A Minibinder for a HigA Family Antidote Protein

A tryptophan, with a serine beside it and a methionine one helical turn away, marks the site considered here on an addiction module antidote protein of the HigA family, from Gammaproteobacteria. Its designed partner is an 89-residue minibinder. All structures and outcomes described are computed rather than measured, and real binding may differ.

Target sequence: MASFKRTRQPVHPGRIFRDDVLDELKISITRAASMLGISRKHLSKFVNEDTDCSPEMAHRLAKATNTSVASWMNMQNSLNIWREENNANNFEEIEPFDFALTV

Starting binder sequence: SRPSPIEVLLLLHNYGIEPKEAEKLEKEIEEIAEKSGGKLADKEVIIIGLEQYAAKLKAAGSDDAISAENVEKNVEVIKAELAAEKAAQ

In silico complex, binder last:
Amino acid sequence: MASFKRTRQPVHPGRIFRDDVLDELKISITRAASMLGISRKHLSKFVNEDTDCSPEMAHRLAKATNTSVASWMNMQNSLNIWREENNANNFEEIEPFDFALTV
Amino acid sequence: SRPSPIEVLLLLHNYGIEPKEAEKLEKEIEEIAEKSGGKLADKEVIIIGLEQYAAKLKAAGSDDAISAENVEKNVEVIKAELAAEKAAQ
């Protein structure tokens, strides 16, 4: 995967699942949660961007959509990186290790 | 053959293409696959669509030039992956 920089917040995988899978196929959140083997509450949080895509969730989504686990995890990872790079806490107290001080 | 619409959309989103643009591009990729009569490999269809998209970005002006360059870099990665897959067959 070629690297690239993002200036906008990457899309949350839950929004993609809702917009590109559930809405396209006319599947309700209740039915989708049953088909995925998770609670409706958990899926509702996911599609509303209130919880992250865990490795287990990515696996369930990949199975249900005949897609790869990597596709879902890469999307979440891009979001995680963006959020951290835009974190107000820049850890100013951490000094870089000095690799030039080796003996 | 014909790439899965959902797998294409996930790929485009992972490349940082905006949701509305990704939906339009996915439909264009479907059209490319249909016009080819299924004779192009999935990655070949995707490459063609992304190259056309990059050309549109360049034609739209300098504000999109960096985006076009990023798309072209991802196309080269896909081309390399396709070549490796063919060599392994």

The starting binder meets the target mainly through its first helix. Its Ile6, Glu7, Leu10 and Asn14 lie along the target stretch from Thr67 to Met75, which includes that tryptophan, Trp72. Its Leu9 and His13 face the region around target Asp20.

The first trial changes binder Leu9 to Val, in the first helix, where the leucine rests against target Asp20. The predicted effect on binding is strongly unfavorable, and the starting design remains the best design so far. The variant has no reliable modelled position on the target. Valine is shorter and less suited to a helix, so it may sacrifice both reach and local stability.

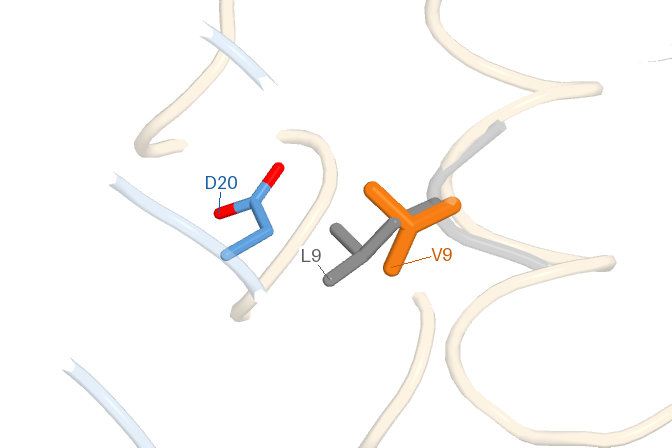
Leu9 to Val beside target Asp20, with the old side chain in gray, the new one in orange and the target residue in blue. Throughout, dashed lines are the polar contacts of just the one model drawn; the text follows the consensus of the predictions, so the two can differ.

Binder Leu10 to Pro replaces the neighboring residue, which nestles against target Thr67, Ser71 and Trp72. This variant is expected to bind far less avidly than the best design so far. No dependable arrangement of the complex emerges. Proline lacks both leucine's reach and the amide hydrogen that a helix needs, so it probably disturbs the packing and the backbone together.

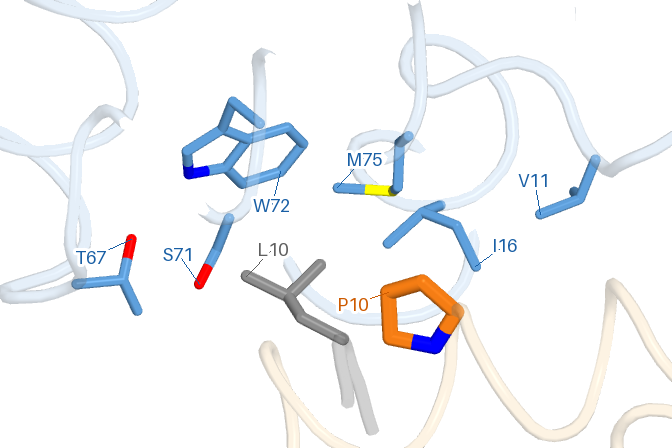
Leu10 to Pro, with target Thr67, Ser71, Trp72 and Met75.

Binder Gly16 to Trp alters the loop after the first helix, where glycine only grazes target Arg6 and Arg8. Next to the best design so far, the variant is predicted to bind much worse. Its placement is uncertain, but the loop may need a backbone shape that glycine adopts most easily, or lack room for an indole ring.

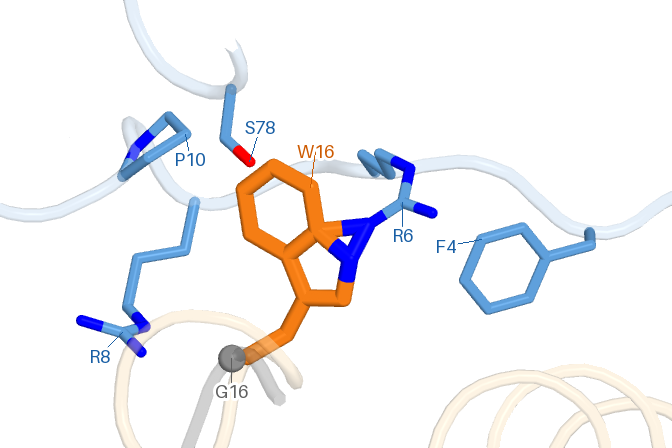
Gly16 to Trp, with target Phe4, Arg6, Arg8, Pro10 and Ser78.

In the binder's fourth helix, Val77 to Leu lengthens a side chain that touches target Met1 and Ala2. In terms of predicted binding, this is neither a gain nor a loss, and it is not kept. The leucine makes no lasting target contact, while binder His13 picks up target Met75. Contact with the tip of the target chain seems to count for little.

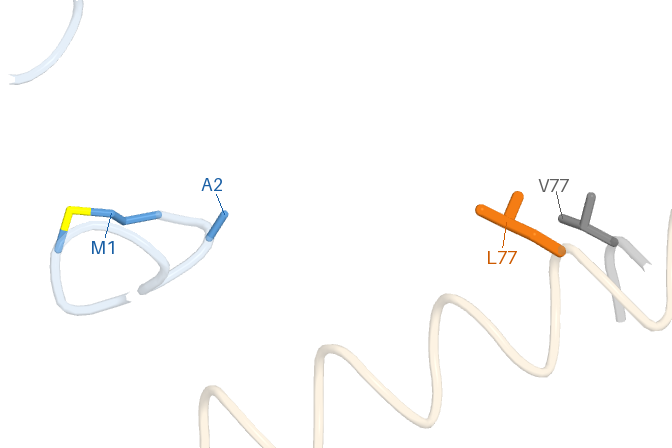
Val77 to Leu, with target Met1 and Ala2.

Binder Leu10 to Asn puts an amide where the leucine meets target Thr67, Ser71 and Trp72. The computed effect on binding is unfavorable. The variant cannot be positioned with confidence. Asparagine branches at the same carbon as leucine, but its polar end is costly to withdraw from water and probably makes a poor partner for the tryptophan ring.

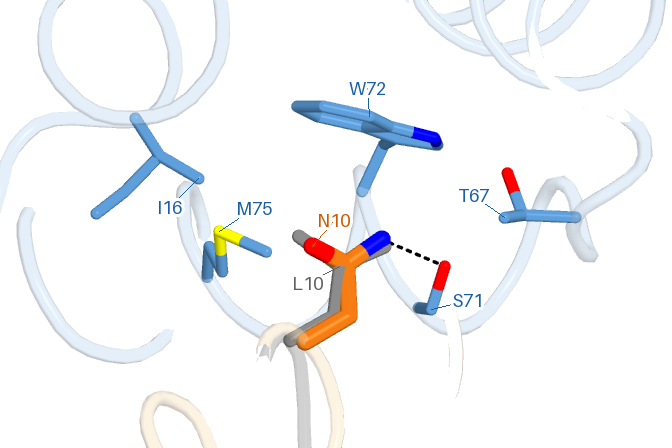
Leu10 to Asn amid target Ile16, Thr67, Ser71, Trp72 and Met75.

Binder Gly16 to Glu brings a negative charge to the loop position that brushes target Arg6 and Arg8. The variant is expected to bind less avidly than the best design so far. Its modelled position is too doubtful to establish a salt bridge. Since both an acid and an aromatic ring fare poorly here, the loop likely depends on glycine's small size or flexibility.

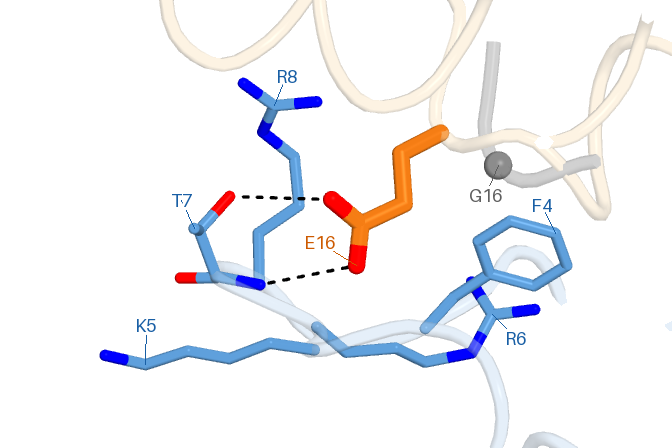
Gly16 to Glu beside the target segment from Phe4 to Arg8.

The next trial changes binder Asn14 to Thr, late in the first helix. The asparagine lies against target Asn74 and Met75 and hydrogen bonds to the backbone of Ser71 and Met75, while its own backbone bonds to target Arg6. Compared with the best design so far, the variant is predicted to bind worse. Its contacts cannot be assigned reliably, though threonine, which branches close to the backbone, may fall short of this surface.

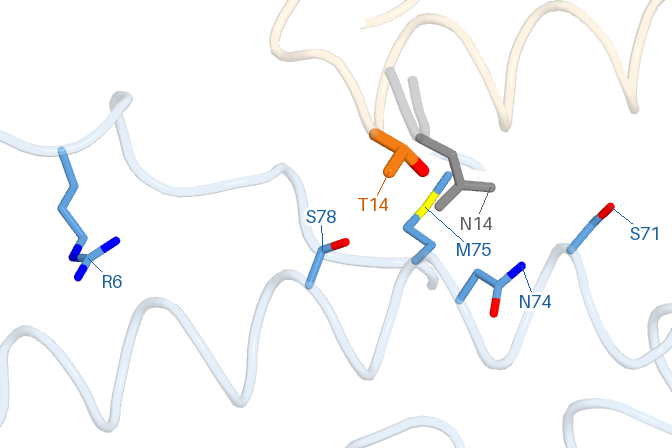
Asn14 to Thr, with target Arg6, Ser71, Asn74 and Met75.

Binder Glu7 to Ile makes a hydrocarbon of a first-helix side chain that leans on target Thr67. For predicted binding, this is a large step backward from the best design so far. No trustworthy complex results. The target presents hydroxyl and backbone groups here, and an isoleucine side chain may cover them without offering a hydrogen bond in return.

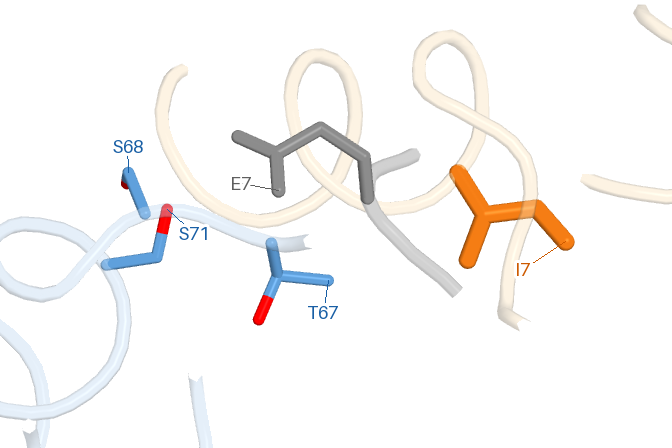
Glu7 to Ile, laid onto the earlier design's pose, with target Thr67, Ser68 and Ser71.

Binder Asn14 to Leu removes the amide that bonds to the backbone of target Ser71 and Met75, while keeping a similar shape. The predicted effect on binding is essentially null, and the change is not kept. Leucine loses the hydrogen bonds at this position but still lies against target Asn74 and Met75. Elsewhere, binder Glu7 gains hydrogen bonding to target Ser68, Leu10 reaches target Ile16, and His13 leaves target Val11. The retained packing and added contacts may offset the losses.

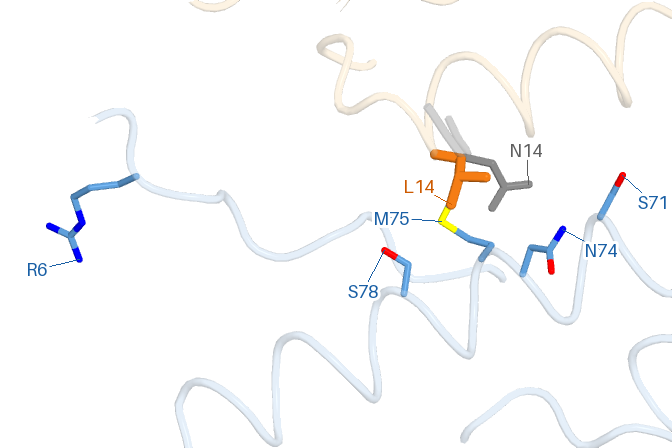
Asn14 to Leu, with target Arg6, Ser71, Asn74 and Met75.

Binder Asn14 to Tyr sets a much larger side chain in the same place beside target Asn74 and Met75. The variant is expected to bind about as well as the best design so far, so asparagine stays. Tyrosine keeps that packing and the backbone bond to target Arg6, and extends to target Ser78. Binder Glu7 and Leu10 again gain target Ser68 and Ile16, respectively. Reach appears to matter more here than any particular chemical group.

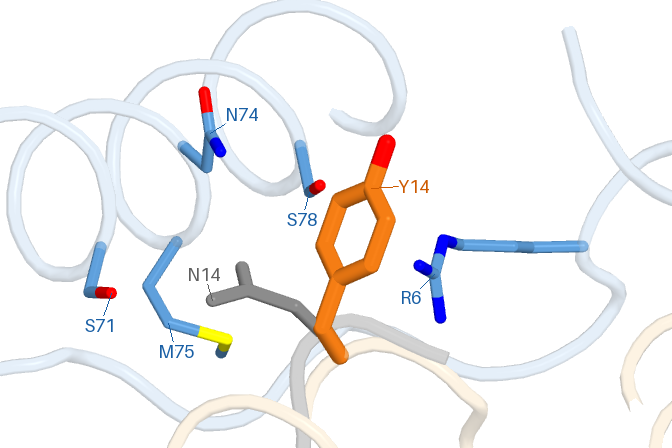
Asn14 to Tyr, with target Arg6, Asn74, Met75 and Ser78.

Near the start of the binder's first helix, Ile6 to Tyr enlarges a residue seated against target Val21 and Thr67. Next to the best design so far, the variant is modelled as binding worse. It finds no convincing position on the target. A space that suits a compact aliphatic group may not accept a long, rigid ring with a polar tip.

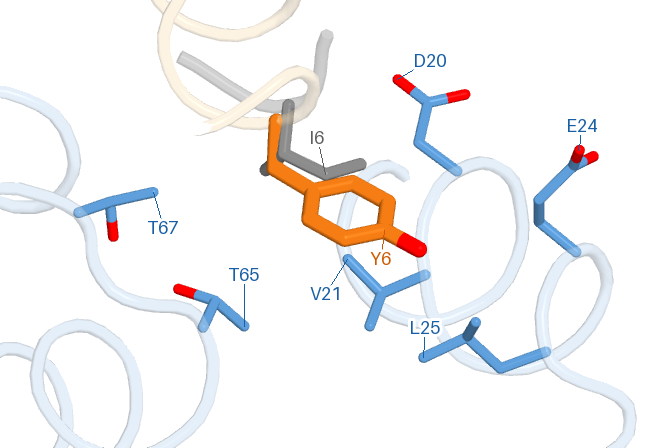
Ile6 to Tyr, with target Asp20, Val21, Leu25 and Thr67.

Binder Ser4 to Asn changes the loop leading into the first helix, where serine has no persistent contact with the target. In terms of predicted binding, this is a large improvement, and the variant becomes the best design so far. Asn4 hydrogen bonds to the backbone of target Thr65 and Asn66. Binder Glu7 gains a bond to the backbone of target Ser68, and His13 trades its bond to target Asp20 for packing against target Met75. The longer amide side chain probably fastens this end of the helix to the target loop.

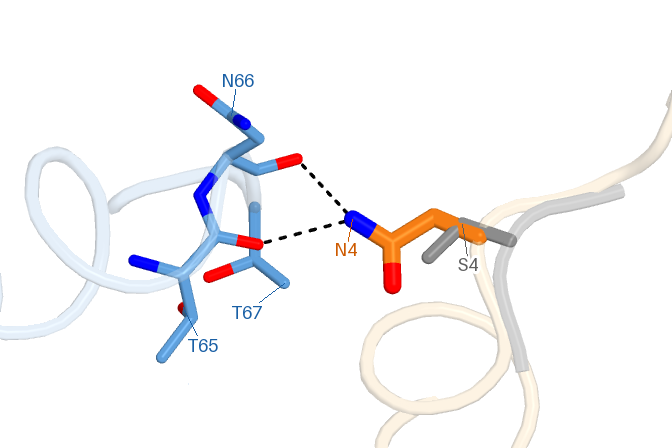
Ser4 to Asn, with target Thr65, Asn66 and Thr67.

Working from that design, binder Asn4 to Thr replaces the amide that bonds to the backbone of target Thr65 and Asn66. The computed effect on binding is strongly unfavorable, so Asn4 is retained. Threonine has no stable hold on the target. Binder Glu7 loses its bonds to target Ser68 and Ser71, and Ile6 parts from target Asp20, although His13 regains its bond to that aspartate. Like serine, threonine seems too short to bridge to the loop.

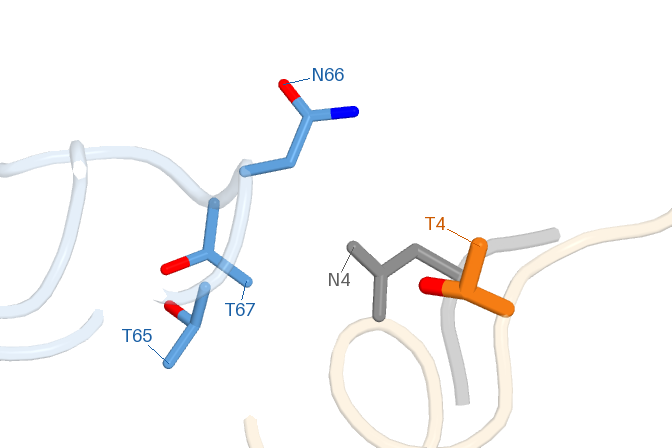
Asn4 to Thr, with target Thr65, Asn66 and Thr67.

At the end of the binder's first helix, Tyr15 to Ile replaces a ring that only skims target Arg6. The variant is expected to bind more avidly than the best design so far, and Ile15 is carried forward with Asn4. The isoleucine has no consistent target contact, so the contacts do not explain the gain. An effect within the binder itself is possible.

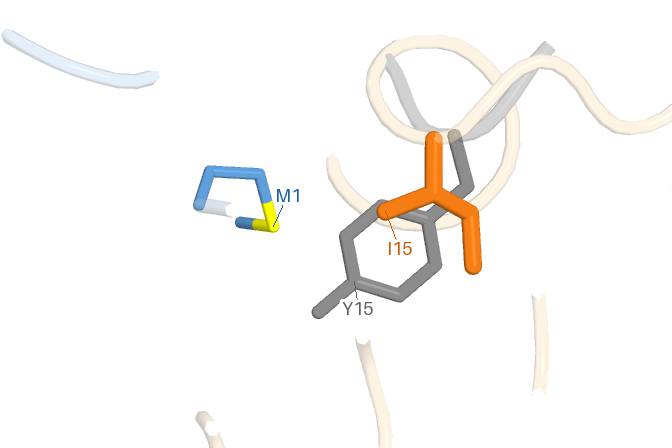
Tyr15 to Ile, with target Met1.

Binder His13 to Tyr enlarges a first-helix ring that now sits against target Val11, Ile16 and Met75. Beside the best design so far, the variant is predicted to bind much worse. Tyrosine keeps target Ile16 and Met75 and both touches and hydrogen bonds to Asp20, but loses Val11. Binder Ile66 also meets target Phe4. The larger ring may fit this hydrophobic patch poorly, at a cost that the new contacts do not repay.

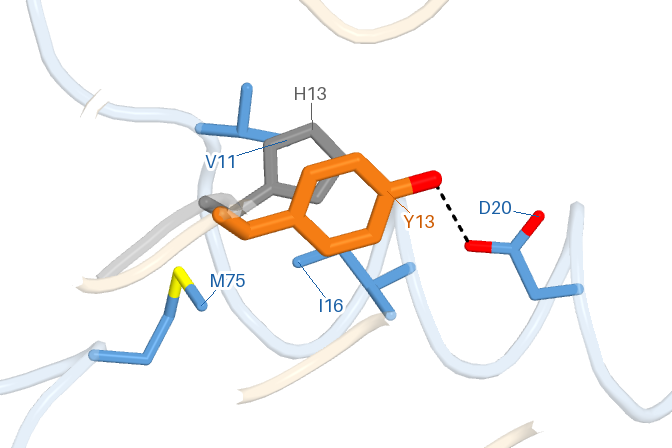
His13 to Tyr, with target Val11, Ile16, Asp20 and Met75.

In the binder's second helix, Glu23 to His removes a negative charge lying close to that of target Asp20. For modelled binding, this is a step backward from the best design so far. Histidine hydrogen bonds to the aspartate, and binder Asn14 and Val77 gain contact with target Met1 and Ala2, respectively. These contacts do not account for the loss, although glutamate may support the binder's helix better.

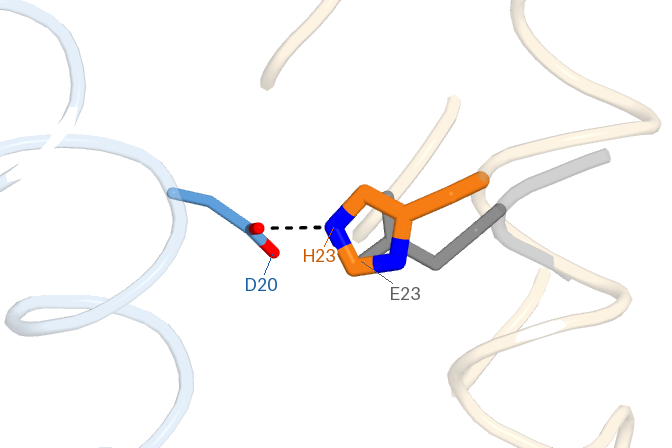
Glu23 to His, with target Asp20.

Binder Leu10 to Val shortens the side chain that now spans target Thr67, Ser71, Trp72 and Met75. The predicted effect on binding is strongly unfavorable. Valine keeps the other neighbors but loses target Thr67, and binder His13 loses target Met75. Taken with proline and asparagine, this suggests that the site needs leucine's length and shape as well as its hydrophobicity.

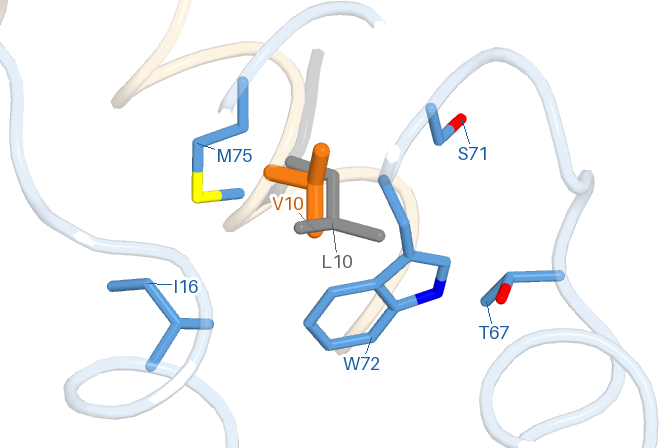
Leu10 to Val, with target Thr67, Ser71, Trp72 and Met75.

Binder Asn14 to Ser trims the residue that lies against target Asn74 and Met75 and bonds to the backbone of Ser71 and Met75. The variant is expected to bind far less avidly than the best design so far. Those contacts give way to a bond from the serine's backbone to target Ser78, and binder Leu10 slips off target Thr67. Serine, like threonine, probably cannot cover the surface that asparagine, leucine and tyrosine all reach.

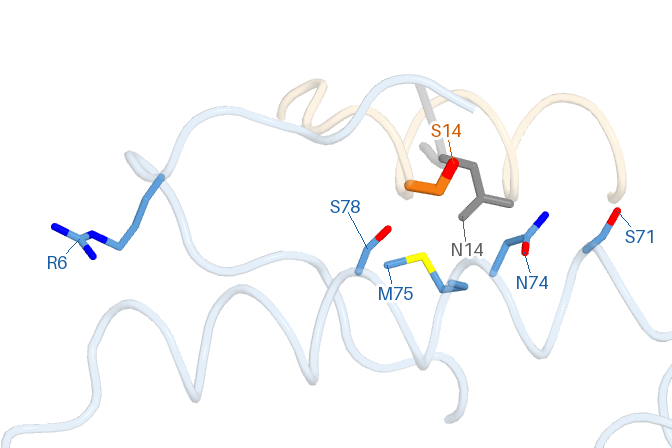
Asn14 to Ser, with target Ser71, Asn74, Met75 and Ser78.

Binder Val77 to Leu returns, now in the design carrying Asn4 and Ile15, where the valine has no regular target partner. Next to the best design so far, the variant is predicted to bind about equally well, and it is not kept. Leucine finds no lasting partner either, which fits a position at the margin of the interface.

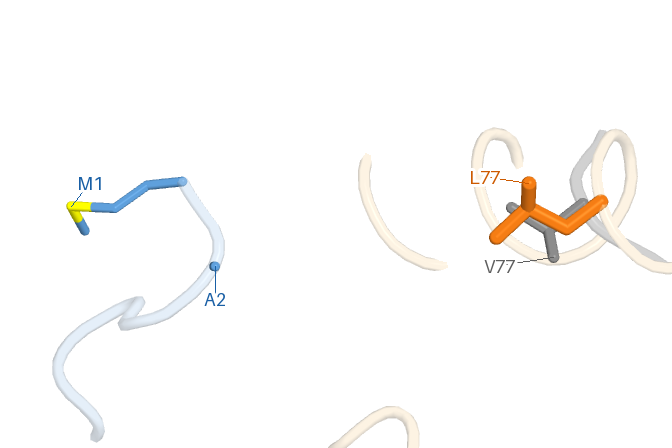
Val77 to Leu, shown with target Met1 and Ala2.

The best design overall carries Ser4 to Asn and Tyr15 to Ile. It is predicted to bind far better than the starting design, and its interface is modelled with confidence.

Final binder sequence: SRPNPIEVLLLLHNIGIEPKEAEKLEKEIEEIAEKSGGKLADKEVIIIGLEQYAAKLKAAGSDDAISAENVEKNVEVIKAELAAEKAAQ

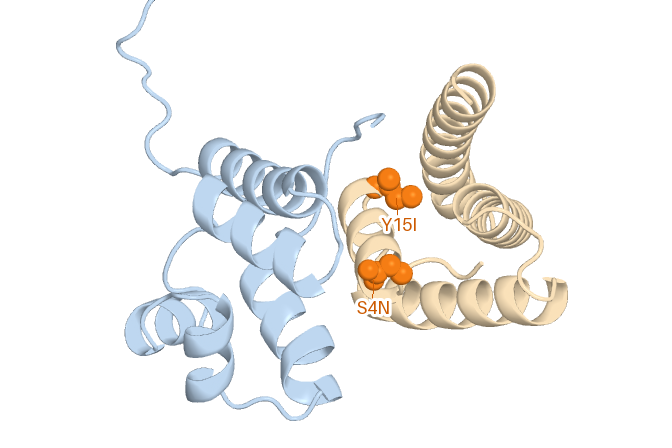
The whole final complex, with the target in pale blue, the binder in pale orange, and the changed side chains, Asn4 and Ile15, as orange spheres.

For this target, the predictions favor a helix with closely fitted hydrophobic contacts and a polar anchor at its start. Binder Leu10 occupies the center, against target Thr67, Ser71, Trp72 and Met75. Around it, the preferred binder residues are Ile6 against target Val21 and Thr67, Leu9 beside target Asp20, and the compact ring of His13 on target Val11, Ile16 and Met75. The anchor comes from binder Asn4, whose amide reaches the backbone of target Thr65 and Asn66, and Glu7, which hydrogen bonds to target Ser68 and Ser71.

Binder position 14 appears to need enough length to reach target Asn74 and Met75, with asparagine, leucine and tyrosine serving about equally. Away from the main contacts, the predictions prefer isoleucine to tyrosine at binder position 15, favor keeping Gly16 and Glu23, and accept valine or leucine at 77. They disfavor short side chains at 4, 9, 10 and 14, proline or asparagine at 10, tyrosine at 6 or 13, and isoleucine at 7. They also give no reason to pursue a hydrogen bond to target Asp20 at the expense of the surrounding fit.